Substitutions in an antibody Fv against a bacterial archease domain-containing protein

The target was an archease domain-containing protein from bacteria: MEQSAPSWFRELDHTADTGIEVWAESLPELFERAAWGLFAILTDPDTVTPREAVSFELEAPDVQALLVRWLSELNYYHITKRWVFSRFEVQQLSERHLVAQAWGEPIDPARHTIYTEVKAITYHGLKLERRDGQWYARIIFDL

The starting Fv, numbered sequentially along each chain, was: VH: QVQLQESGPGLVKPSETLSLTCTVSGFDDDFDYYHWVRQAPGKGLEWLGVISGGERTSYNTPFTSRLTISVDTSKNQFSLKLSSVTAADTAVYYCARNDDLSLAHWGQGTLVTVSS VL: EIVLTQSPDFQSVTPKEKVTITCRASQSVGKLFHWYQQKPDQSPKLLIKHASELQSGIPSRFSGSGSGTDFTLTINSLEAEDAATYYCQQNRLTPFTFGQGTKLEIK

Predicted complex (target, then binder):
């Protein structure tokens, strides 16, 4: 039986922009799910063993900038250290500060397929808001 | 402004459960972290634990088997239960709320004495 | 567990003088490090957040510096009302911890 994508995640359609939509009950969970979504675009998260943690302590002027900063730092680590991640834990979150860990491993070409690379996490069309009692984010990637 | 007020019994018998409630004006589940901190007479501050997002908790290591922190958002309250108390648990108990991750808001504190 | 060690434990100081209190962490806490003041029979009060940011309403004679493992609280011109116990705190890793305290008294 074929597995479908998580109910809280959707890839944005094709025509003009590549990106993700995520839903969560809380803002820390939304940040975790957005990070998972980034790596679902880059690779197959099911092939990534959460072997080792990398810690992130980040700040930004507001929570929207913090979300962009979070995804940008993960992508930077992926590009520069050649790592992939599959589990994310937000330990503390304010409007300006994030303390989190990402769990993953170095890229192994025999086990991991990298589908695409993300050049930047953009502010274009960025949404971070409550919808129908949940948190929702829409994030557009520059490929 | 954010105000916090501890309430509960000031005297608890050994081996029983210490139970305190903190009432918070302006309760906000999105970014708020709610802490319990205590101070034994003449001693320093001791962090007990935190609750965030309504359900995520973390407890100081010596307390993991005895401490429960919970929240009741309908009453704008969070609570502490510390089981199997001894005289060593006599302290002033503070509730606190973070702002931008630091403990910017504190209750007045309540003395709890553990005595037979 | 991250241990915070303050120095000195106690200091008797003359008004108008500069006071320096240090705090050393047993491992790096980055800038997730804060200073609190506690006067007798009162709750702790936040003075400095994130190592160096002055909390709203705190007099400008207070300042903080440092990152990683070594942090300093400075009172540039001590006032009589500054007699209190001062605590450092880290919240980089649970369990969150406080230093043992530094008591300042007026000569």

All structures and effects on binding were predicted by computer modelling of the interface, and none was measured.

With VH D29R introduced, the predicted affinity for the target rose. The aspartate in CDR-H1 had no steady partner, whereas the longer, positively charged arginine formed a salt bridge with target E25. Its neighbour VH D30 gained hydrogen bonds to target W135 and the L27 backbone, although VH F31 lost contact with target V63. This mutant became the incumbent.

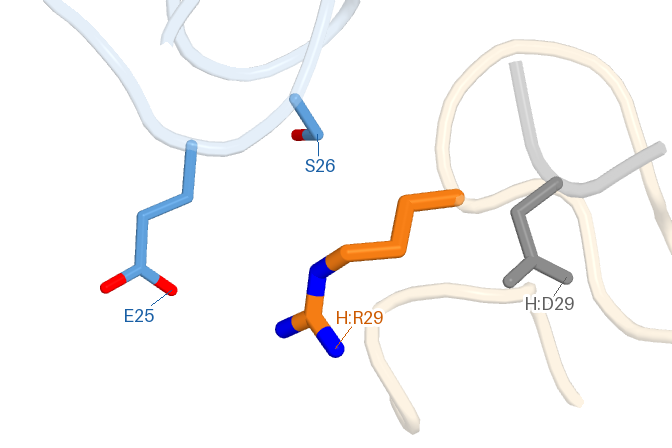
VH D29R beside target E25 and S26, with the old side chain gray, the new one orange and target residues blue. Each close-up shows one of several predicted models, with close polar atoms joined by dashes; some don't hold up in repeat predictions, and the text doesn't count them.

Bearing VH D100Y + VL H50Y, the binder was predicted to bind far less strongly than the incumbent. VH D100 in CDR-H3 had hydrogen-bonded to target S94 and H97 and paired with R96, while VL H50 in CDR-L2 lay against target H97. The mutant could not be placed reliably, perhaps because a bulky, neutral ring could not sustain the aspartate's polar network.

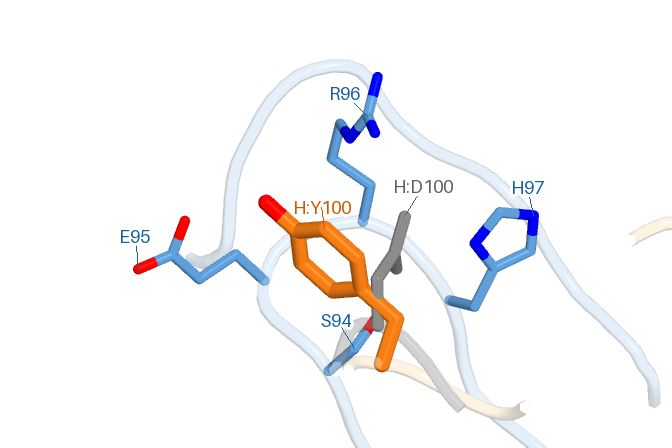
VH D100Y with target S94, E95, R96 and H97.

The VH D30N + VL R92F mutant showed reduced binding in the prediction. Asparagine preserved the aspartate's contacts with target L27 and W135. In CDR-L3, phenylalanine rested against target S55 and E57 but gave up the arginine's salt bridge to E57, which seemed the likelier cost.

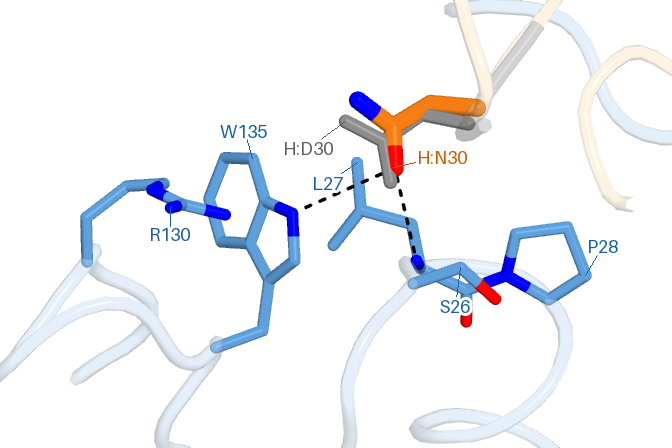
VH D30N with target L27, R130 and W135.

When VH D30V was made alone, the modelled binding was worse. Valine still touched target W135 but lost the packing against L27 and the hydrogen bonds to both residues. This suggested that the site needed a polar group as well as a close fit.

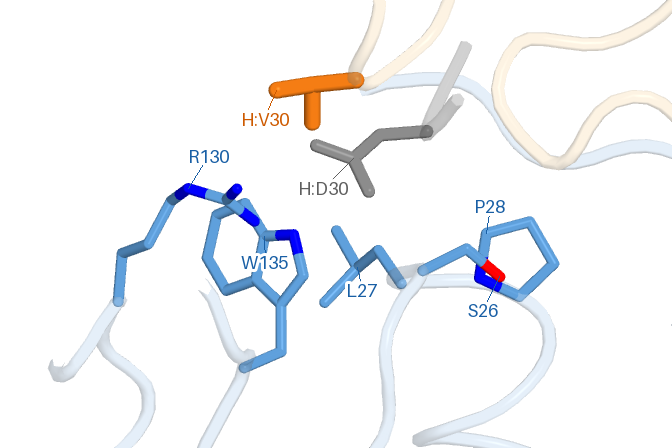
VH D30V near target L27, P28 and W135.

With VH L101I + VL R92K introduced, the computed affinity fell. In CDR-H3, isoleucine, which branches closer to the backbone than leucine, kept target Q92 and H97 but lost L93 and S94. Lysine retained the positive charge yet made no salt bridge to target E57. The pairing of VL E53 with target R96 also disappeared, so these conservative substitutions together disturbed more than their own contacts.

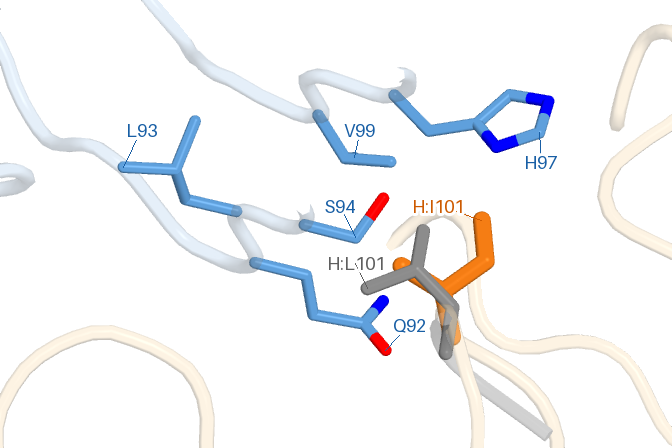
VH L101I with target Q92, L93, S94 and H97.

Bearing VH R29D + VH G54A, the binder had about the same predicted strength, and the incumbent stayed. The reversion removed the salt bridge to target E25, and the alanine in CDR-H2 only grazed target S26. The contacts did not explain why undoing the earlier gain cost so little here.

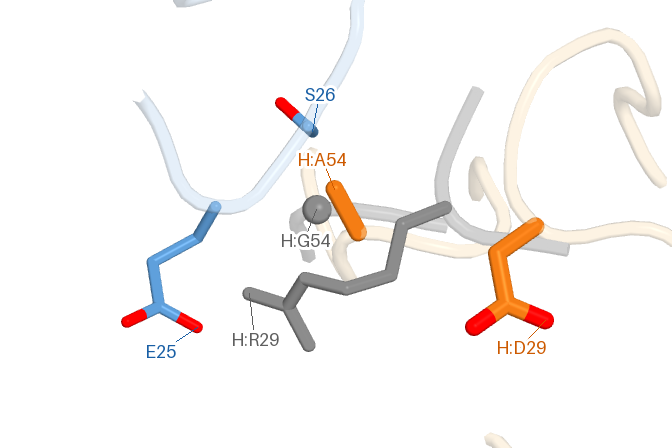
VH R29D + VH G54A beside target E25 and S26.

The VH R29S + VL E53R mutant showed weaker predicted binding. Serine lost the bridge to target E25, and VH D30 let go of target L27. In CDR-L2, the charge reversal turned an unfavorable approach to target E59 into a salt bridge but sacrificed the one to target R96. The new pairing apparently did not cover the combined losses.

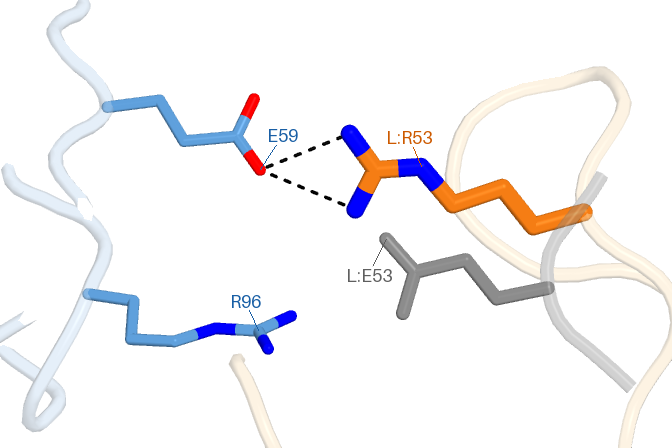
VL E53R with target E59 and R96.

When VH D30Y + VH D100S was made, the binder was expected to bind far worse, and no dependable complex emerged. The aspartates had anchored CDR-H1 at target L27 and W135 and CDR-H3 at target S94, R96 and H97. Tyrosine may have been too large for the first site, or serine too short and uncharged for the second.

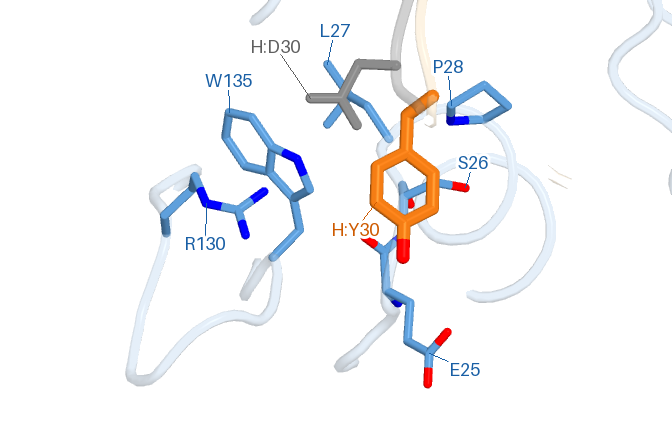
VH D30Y laid onto the earlier design's pose, near target L27, R130 and W135.

With VH F31Q + VL E53Y introduced, the predicted affinity fell sharply, leaving the binder's position uncertain. The phenylalanine in CDR-H1 had nestled against target L27, L93, S94 and E95, a partly hydrophobic patch probably ill suited to glutamine. The tyrosine removed the charge that had paired with target R96, so either substitution could have been responsible.

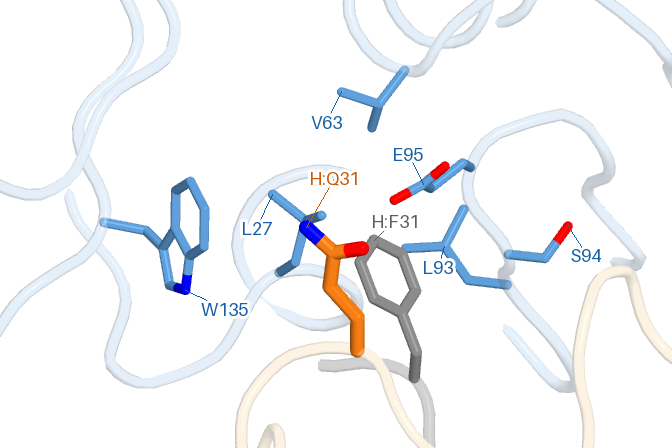
VH F31Q with target L27, L93, S94 and E95.

Bearing VL L32M + VL A51V, the binder was predicted to bind more strongly. Methionine in CDR-L1 kept the leucine's contacts with target E57 and V99 and also reached H97, plausibly because it is longer and more flexible. VL R92 gained a hydrogen bond to target S55. VL position 51 made no steady target contact before or after, though an indirect contribution remained possible. Both substitutions entered the incumbent.

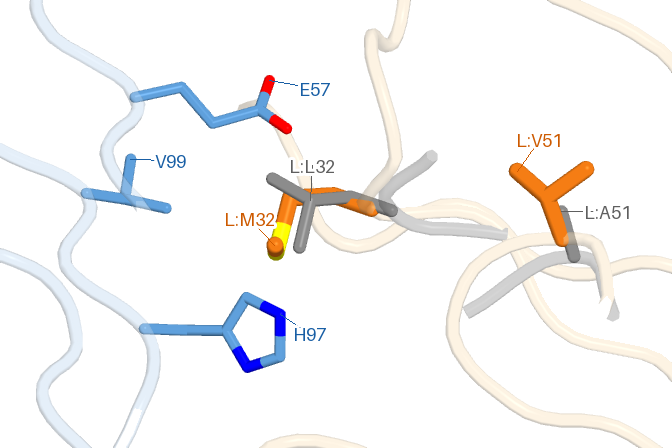
VL L32M + VL A51V with target E57, H97 and V99.

The VL M32A + VL R92L mutant showed reduced modelled binding. Alanine lost target H97 and V99 and scarcely reached E57. Leucine lay against target S55 and made a backbone hydrogen bond to target Q101, but these evidently did not replace the methionine's packing and the arginine's bonds to S55 and E57.

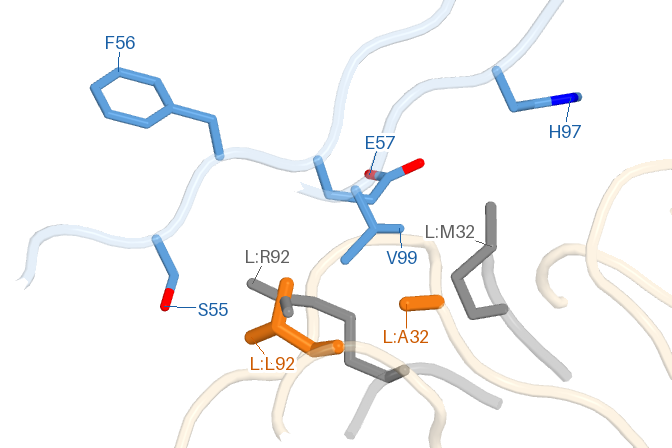
VL M32A + VL R92L with target S55, E57, H97 and V99.

When VL V29A was made, the binder was predicted to bind about equally well. Both side chains only brushed target E57, consistent with a peripheral position in CDR-L1. VL R92 lost its hydrogen bond to target S55 at little apparent cost. The substitution was not kept.

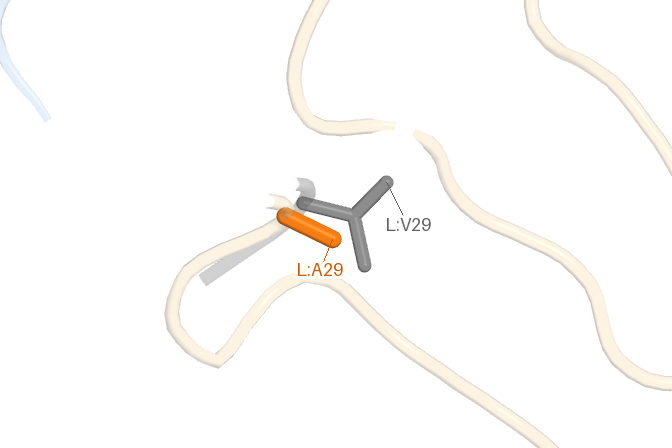
VL V29A, with no target residue close enough to be drawn.

With VH G54V + VL F96Y introduced, the computed affinity rose. The phenylalanine in CDR-L3 had simply rested against target Q92, whereas tyrosine, with its added hydroxyl, hydrogen-bonded to it. Valine made only glancing contact with target S26, and the bridge from VH R29 to target E25, which had lapsed in the incumbent, returned. The new hydrogen bond was a plausible cause, but neither substitution was tested alone. Both were carried forward.

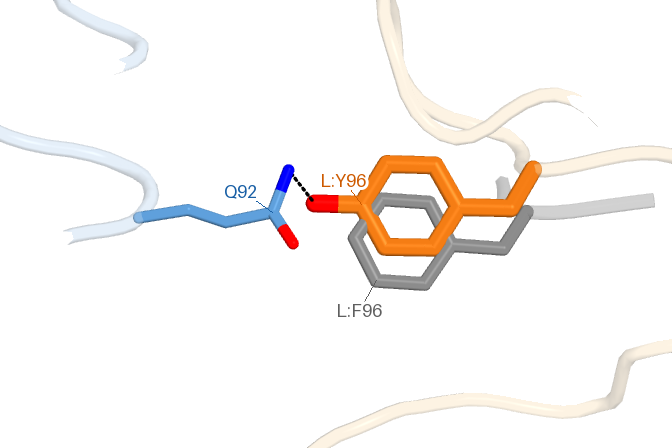
VL F96Y beside target Q92.

Bearing VH D100Q, the binder bound far less strongly in the model and sat differently on the target. Glutamine touched and hydrogen-bonded to target Q92, abandoning the aspartate's partners S94, R96 and H97. As a lone substitution, it gave the clearest sign that this position needed a short, acidic side chain.

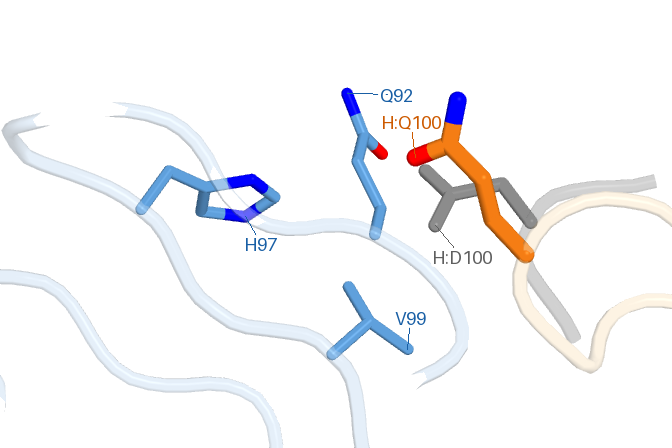
VH D100Q, with the old binder laid onto the new pose, near target Q92, H97 and V99.

The VL N91D + VL R92Y mutant showed greatly reduced predicted binding. Aspartate kept the asparagine's hydrogen bonds to target Q92, but VL Y96 lost its own. Tyrosine still touched target E57, without the salt bridge or the bond to S55, and VH R56 and VL K31 lost hydrogen bonds to target V90 and E57, respectively. Adding a negative charge while removing a positive one probably suited this acidic stretch of the target poorly.

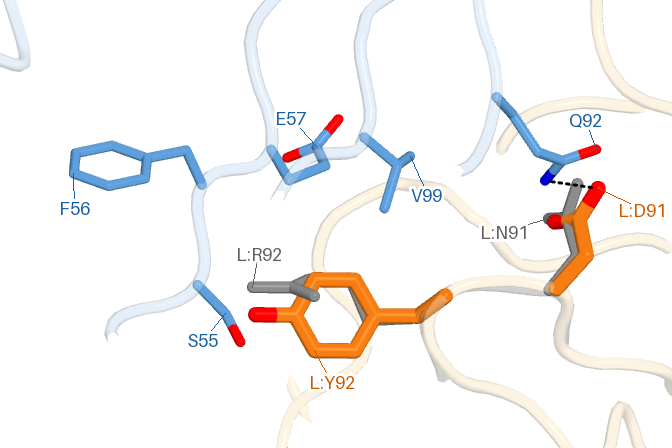
VL N91D + VL R92Y with target S55, E57 and Q92.

When VH Y33R + VH L101F was made, the expected binding was far worse, with no trustworthy placement of the Fv. VH Y33 in CDR-H1 had leaned on target Q92 and hydrogen-bonded to the L93 backbone, while VH L101 fitted against target Q92, L93, S94 and H97. A new charge and a larger ring may have been too much for this closely packed region.

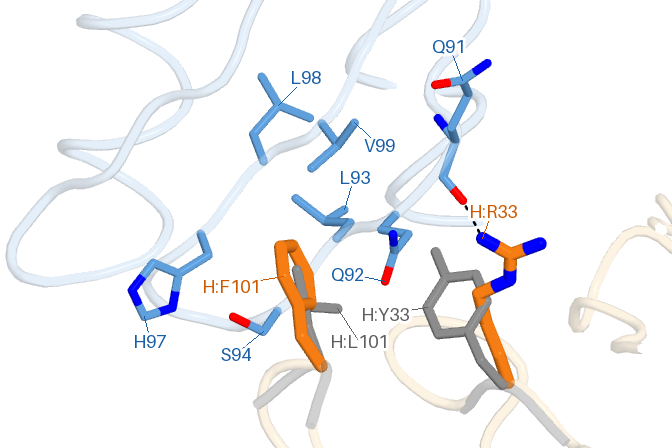
VH Y33R + VH L101F with target Q92, L93, S94 and H97.

With VH D30Y + VH L101V introduced, the predicted affinity fell steeply, and again the binding mode was unresolved. Tyrosine may have crowded target L27 and W135, and the shorter valine may have left a gap beside target L93 and S94, but their effects could not be separated.

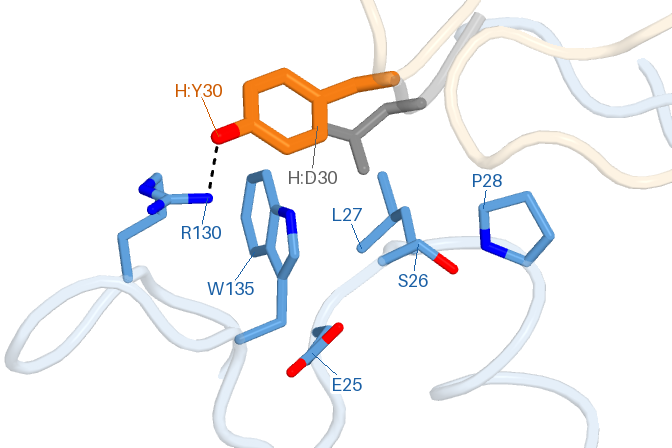
VH D30Y with target S26, L27, P28 and W135.

The best design combined VH D29R + VH G54V + VL L32M + VL A51V + VL F96Y and was predicted to bind far better than the starting Fv, with a confidently modelled interface. Its sequence was: VH: QVQLQESGPGLVKPSETLSLTCTVSGFDRDFDYYHWVRQAPGKGLEWLGVISGVERTSYNTPFTSRLTISVDTSKNQFSLKLSSVTAADTAVYYCARNDDLSLAHWGQGTLVTVSS VL: EIVLTQSPDFQSVTPKEKVTITCRASQSVGKMFHWYQQKPDQSPKLLIKHVSELQSGIPSRFSGSGSGTDFTLTINSLEAEDAATYYCQQNRLTPYTFGQGTKLEIK

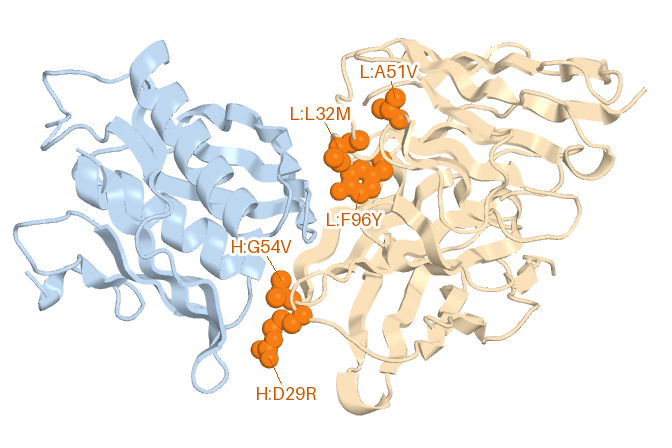
The whole final complex, with the target pale blue, the binder pale orange and side chains that differ from the start as orange spheres.

Overall, the predictions favored an interface centred on the target's strands and loop from Q92 to H97. There they preferred a short acid at VH 100 and leucine at VH 101, with aromatic VH F31 and Y33 alongside and hydrogen bonds from VL N91 and Y96 to target Q92. A long, flexible hydrophobic residue at VL 32 appeared useful, although, like VL Y96, it arrived with a valine whose role was not isolated. Around this core, the favored design placed a small hydrogen-bonding residue at VH 30 against target L27 and W135, and matched charges: VL R92 to target E57, VL E53 to target R96 and, less consistently, VH R29 to target E25. VH R56 and VL K31 also paired with target E32 and E59, respectively, but were never varied.

The predictions argued most directly against replacing VH D100 or putting valine at VH 30. From paired substitutions, they also disfavored tyrosine at VH 30, loss of the CDR-H1 rings, reshaping VH L101 and every replacement tried for VL R92, even lysine.